Interviewer: The target is 5-carboxymethyl-2-hydroxymuconate Delta-isomerase from Gammaproteobacteria: MQRDEALSAFFRLERNVMPHFIIEYSANLEEKIDFQPMFKAFHDYVISTGQFPIGGVRSRAIRLDHFRVADGREEFSLLNLNLKIGHGRSQELKQEVAENVFKILCDFMAPITDTSYCQISFELTELDPVLKFNKNNIHPLFK

The starting binder is a nanobody: QVQLVESGGGLVQPGRSLRLSCAASGYPIIYVNMAWYRQAPGKQRELVASITISGKTNYADSVKGRFTISRDNGKNTVYLQMNSLKPEDTAVYYCNVAGYDYWGQGTQVTVSS

Where do they meet?

Designer: On a mostly helical patch. With each chain numbered sequentially, the binder's CDR1 loop sets Tyr27 against target Lys40 and Asp44, Tyr31 against target Ile104, Asp107 and Phe108, and Val32 and Asn33 against target Ser48. CDR2 rests Ile53 on target Tyr45, and CDR3 rests Tyr100 on target Asp44 and Ile47. All structures and binding effects here are computed, with no experimental test.

Interviewer: What does glutamine in place of the binder's Asn33 do?

Designer: Predicted binding is much weaker. Asn33 lies against target Ser48 and hydrogen-bonds to it through its own backbone, whereas the mutant cannot be placed reliably. Glutamine keeps the amide, so its extra length is the likely problem.

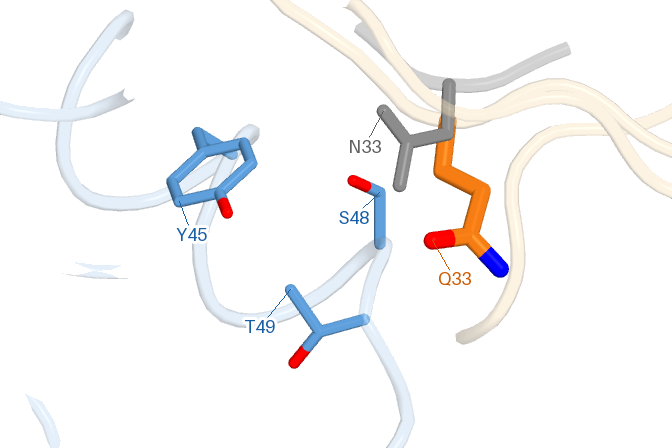
Glutamine (orange) in place of Asn33 (gray), with target Tyr45, Ser48 and Thr49 (blue). The close-ups each come from a single predicted structure, whose polar contacts are dashed; the text counts only contacts that most of the models share.

Interviewer: And threonine in place of Pro28, with asparagine in place of Ser54?

Designer: That is a predicted gain, and both carry forward. Ser54 only grazes target Asn100, while the longer asparagine hydrogen-bonds to it. Position 28 has no lasting contact either way, and the binder's Tyr31 and Ile53 lose target Ala41 and Ile104, respectively. The new bond may explain the gain, though neither mutation is tested alone.

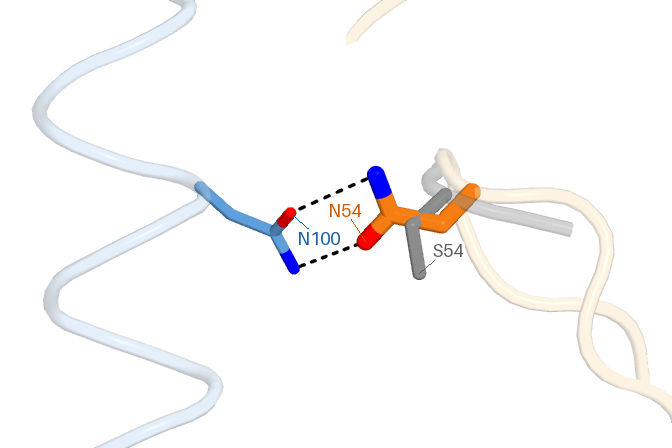
Asparagine in place of Ser54, with target Asn100.

Interviewer: What about aspartate in place of Asn54 and tyrosine in place of Val97?

Designer: The pair is expected to hurt. Position 54 trades its bond to target Asn100 for a negative charge near target Glu96, which probably repels it. In CDR3, tyrosine only skims target Ser48, where valine fits against it. Either could contribute.

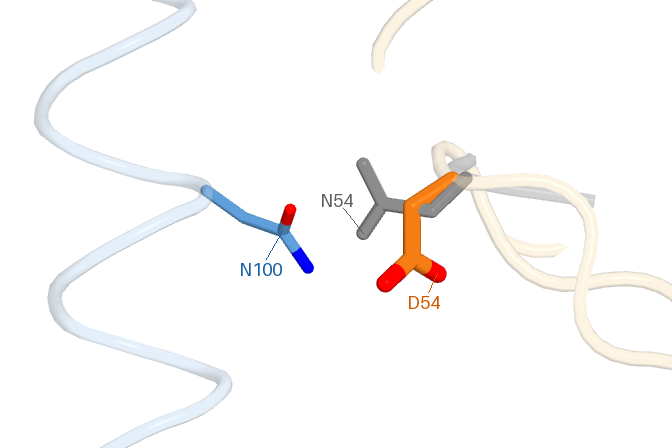
Aspartate in place of Asn54, with target Asn100.

Interviewer: Isoleucine in place of Val32, tyrosine in place of Ile53 and arginine in place of Lys56?

Designer: This mutant is predicted to bind far more weakly. Beforehand, Val32 meets target Asp44 and Ser48, Ile53 meets target Tyr45 and Asn100, and Lys56 brushes target Glu96. All three grow, so crowding is plausible, but there is no dependable bound structure to show where.

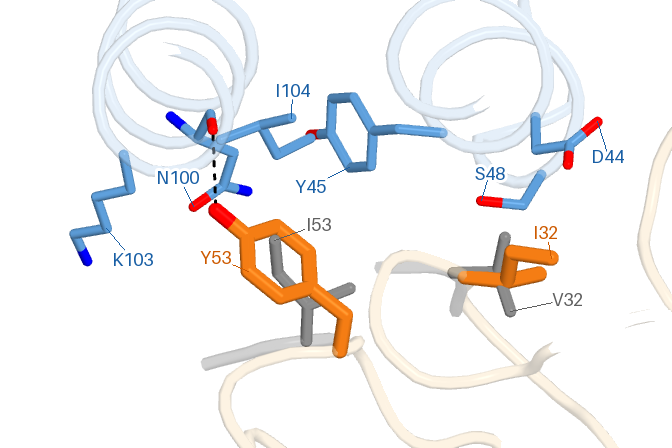
Tyrosine in place of Ile53 and isoleucine in place of Val32, with target Asp44, Tyr45, Ser48 and Asn100.

Interviewer: How does leucine in place of Tyr31 fare?

Designer: It is predicted to destabilize the complex greatly. Tyrosine lies against target Ile104 and Phe108 and hydrogen-bonds to target Asp107. Leucine offers neither ring nor hydroxyl, which may be why the mutant finds no convincing placement.

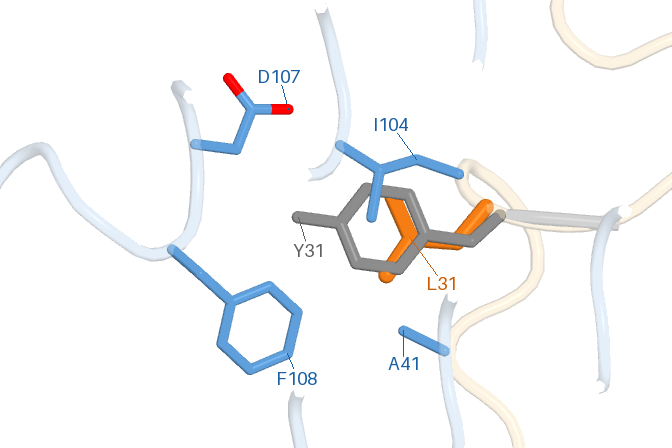
Leucine in place of Tyr31, with target Ile104, Asp107 and Phe108.

Interviewer: And tyrosine in place of Val32?

Designer: A large predicted loss. Valine tucks against target Asp44 and Ser48, one helical turn apart, and with tyrosine the binding arrangement becomes uncertain. The space probably cannot hold a ring.

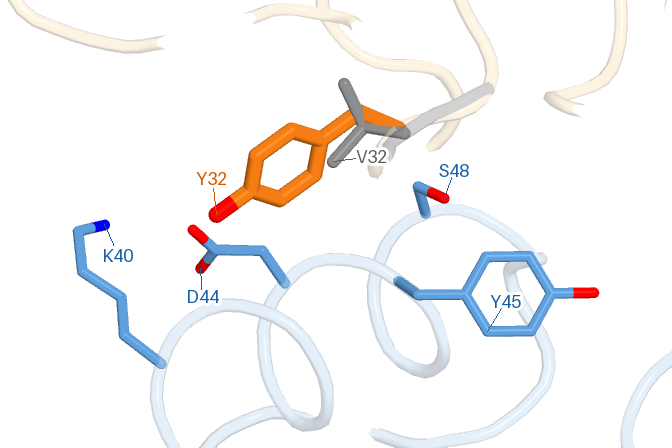
Tyrosine in place of Val32, overlaid on the earlier design's pose, with target Lys40, Asp44, Tyr45 and Ser48.

Interviewer: What happens with phenylalanine in place of Gly99?

Designer: The mutant is predicted to bind more tightly and becomes the best design so far. Glycine hardly reaches target Ile47, whereas the ring extends from CDR3 onto target Thr49 and Gly50, where the helix gives way to a loop. Covering that surface probably helps. The binder's Asn33 also gains a hydrogen bond to the backbone of target Ser48, while its Val97 loses contact with that serine.

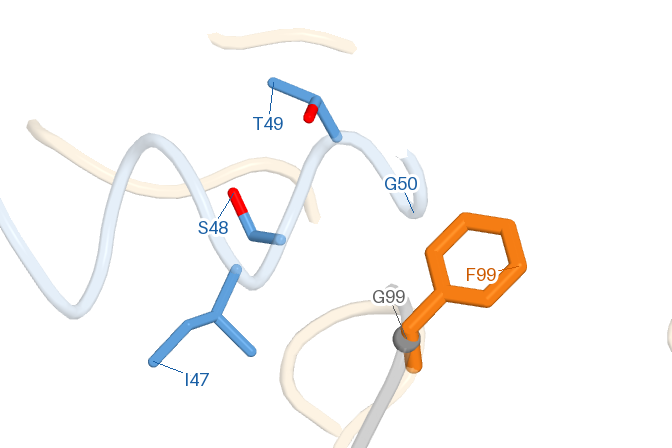
Phenylalanine in place of Gly99, with target Ile47 through Gly50.

Interviewer: Histidine in place of Tyr27, alanine in place of Val32 and valine in place of Phe99?

Designer: Together they are expected to hurt badly. Histidine loses tyrosine's packing and hydrogen bond with target Asp44, and alanine only grazes that residue. Val99 still touches target Ile47, Ser48 and Gly50, but the binder's Asn33 loses its new bond. Shrinking three side chains seems to loosen the fit, with no single culprit established.

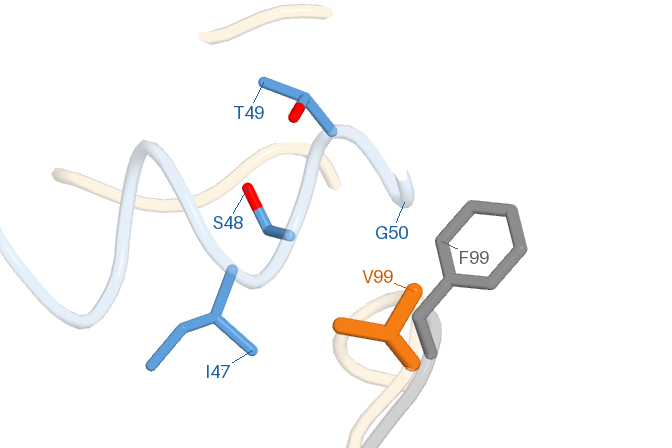
Valine in place of Phe99, with target Ile47 through Gly50.

Interviewer: What about leucine in place of Tyr100?

Designer: Predicted binding is stronger, so leucine stays. It gives up a hydrogen bond to target Asp44 but nestles against both that residue and target Ile47. The binder's Phe99 now also covers target Ile47 and Ser48, and its Tyr102 hydrogen-bonds to target Lys40. The smaller side chain may let CDR3 settle better.

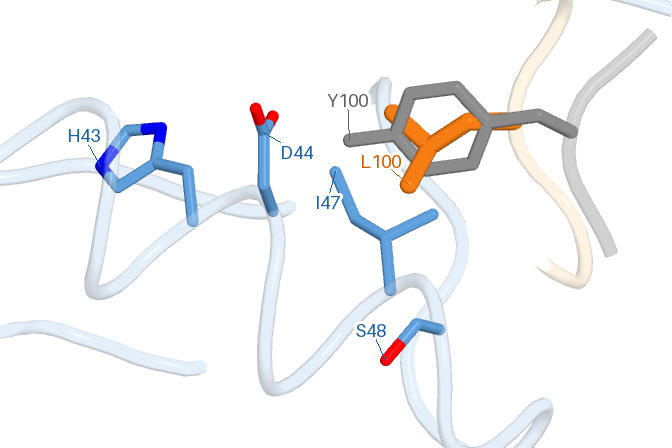
Leucine in place of Tyr100, with target His43, Asp44, Ile47 and Ser48.

Interviewer: And leucine in place of Phe99?

Designer: That mutant is predicted to bind much more weakly. Phenylalanine spans target Ile47 through Gly50, while leucine keeps only the glycine. The broad, flat ring appears to matter beyond being hydrophobic.

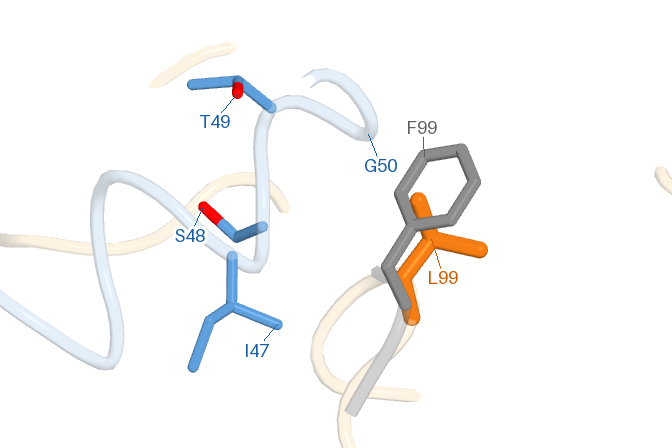
Leucine in place of Phe99, with target Ile47 through Gly50.

Interviewer: Methionine in place of Ile53, with leucine in place of Tyr102?

Designer: Predicted binding is about the same, and neither is kept. Methionine retains target Tyr45 and Asn100 and adds target Lys103 and Ile104, while leucine forfeits the bond to target Lys40. The effects may cancel, or both may be small.

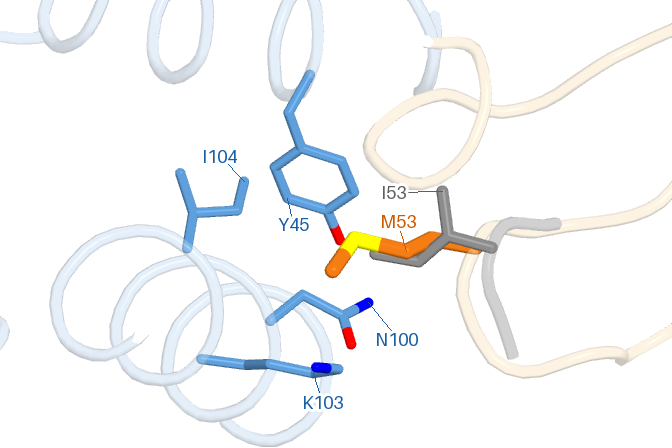
Methionine in place of Ile53, with target Tyr45, Asn100, Lys103 and Ile104.

Interviewer: What does arginine in place of Ile30 do?

Designer: It leaves predicted binding essentially unchanged and is not adopted. Neither side chain holds a steady contact with the target from this CDR1 position.

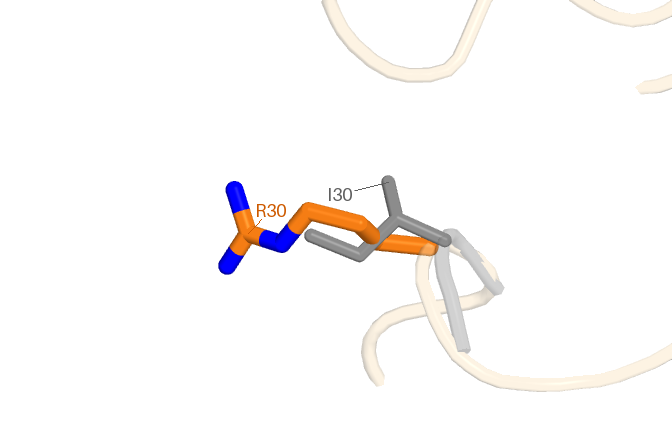
Arginine in place of Ile30, with no target residue near enough to draw.

Interviewer: And leucine in place of Ile29, arginine in place of Ile30 and lysine in place of Asn58?

Designer: These are predicted to stabilize the complex, and all three join the best design so far. Arg30 now forms a salt bridge with target Asp107, while positions 29 and 58 have no lasting contact before or after. Since arginine alone is neutral, its companions may help position it, but their separate roles are unresolved.

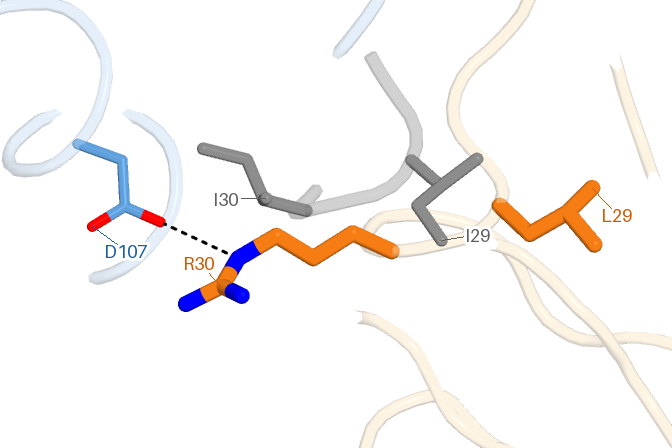
Arginine in place of Ile30 and leucine in place of Ile29, with target Asp107.

Interviewer: How about glutamine in place of Ile53 and threonine in place of Phe99?

Designer: The predicted loss is large. Ile53 rests on target Tyr45 and Asn100, and Phe99 on target Ile47 through Gly50. Polar replacements plausibly weaken both patches, though the mutant's placement is too uncertain to tell.

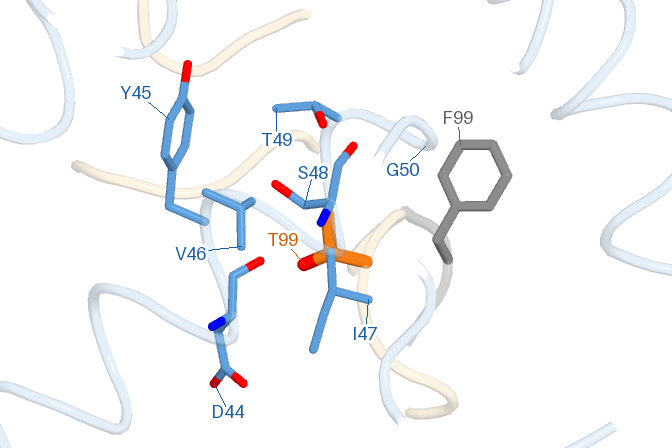
Threonine in place of Phe99, overlaid on the earlier design's pose, with target Asp44 through Gly50.

Interviewer: Leucine in place of Phe99, together with serine in place of Asp101?

Designer: Predicted binding is far weaker. Leucine again keeps only target Gly50, and the binder's Tyr102 loses its bond to target Lys40. Position 101 has no stable contact either way, and serine evidently does not make up for the missing ring.

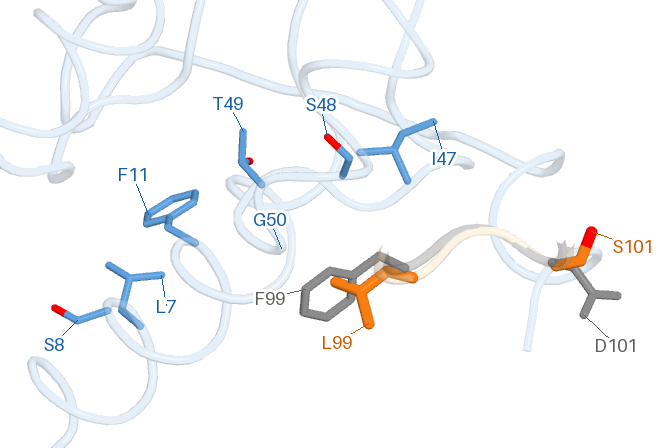
Leucine in place of Phe99 and serine in place of Asp101, with target Phe11 and Ile47 through Gly50.

Interviewer: Isoleucine in place of Tyr27, alanine in place of Thr52 and tyrosine in place of Phe99?

Designer: They are predicted to destabilize the complex severely. Ile27 still touches target Asp44 but loses the hydrogen bond and target Lys40. Ala52 loses a faint contact with target Glu96, and Tyr99 covers only target Thr49 and Gly50. Despite some new contacts elsewhere, the binder's Tyr31, Asn54 and Lys56 lose polar links to target Asp107, Asn100 and Glu96, respectively. The blame cannot be pinned on one mutation.

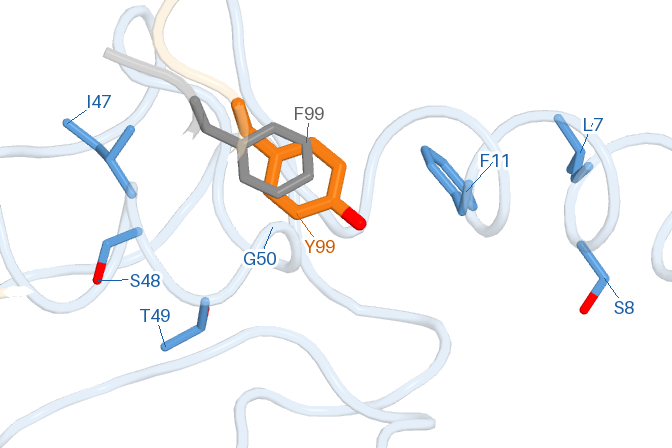
Tyrosine in place of Phe99, with target Phe11 and Ile47 through Gly50.

Interviewer: And methionine in place of Phe99?

Designer: It is expected to hurt a great deal. Methionine reaches target Ile47 and Gly50 but misses Ser48 and Thr49 between them, suggesting that a flexible chain cannot match the ring's coverage.

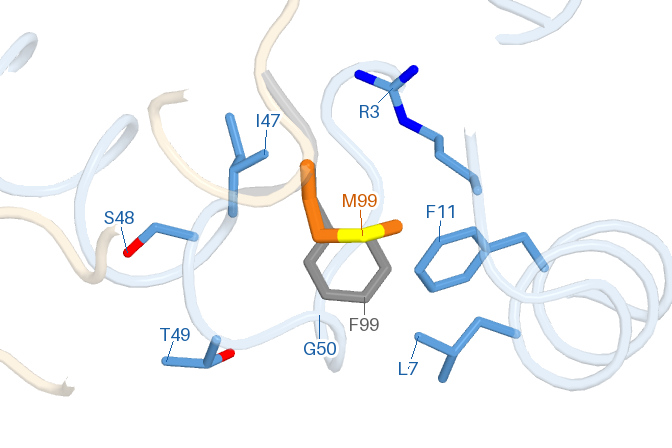
Methionine in place of Phe99, with target Phe11 and Ile47 through Gly50.

Interviewer: Which design comes out best overall?

Designer: The one carrying Thr28, Leu29, Arg30, Asn54, Lys58, Phe99 and Leu100, which is predicted to bind far more tightly than the starting nanobody: QVQLVESGGGLVQPGRSLRLSCAASGYTLRYVNMAWYRQAPGKQRELVASITINGKTKYADSVKGRFTISRDNGKNTVYLQMNSLKPEDTAVYYCNVAFLDYWGQGTQVTVSS

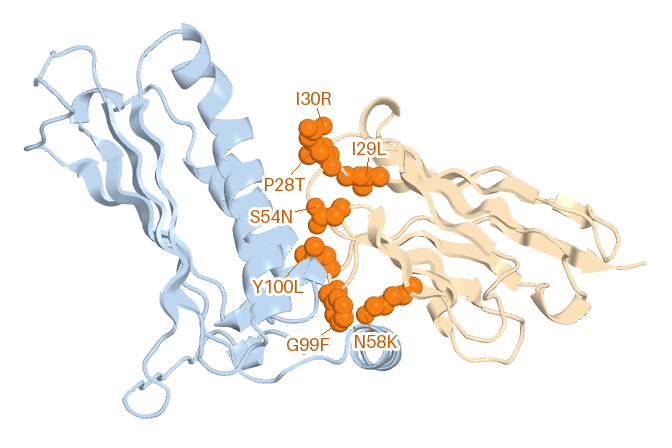
The final complex, with the target pale blue, the binder pale orange and the changed side chains as orange spheres.

Interviewer: So what does this target want from a binder?

Designer: In CDR3, the predictions favor phenylalanine at 99, across target Ile47 through Gly50, and leucine at 100, against target Asp44 and Ile47. In CDR1, they favor tyrosine at 31 for target Ile104, Asp107 and Phe108, with compact valine at 32 and asparagine at 33 beside target Ser48.

With less direct support, they favor a hydrophobic side chain at binder position 53 and polar partners around it: Tyr27 for target Asp44, Arg30 for target Asp107, Asn54 for target Asn100, Lys56 for target Glu96 and Tyr102 for target Lys40. They argue against extra bulk at binder positions 32 and 33, removing the rings at 31 and 99, and, more tentatively, a negative charge near target Glu96.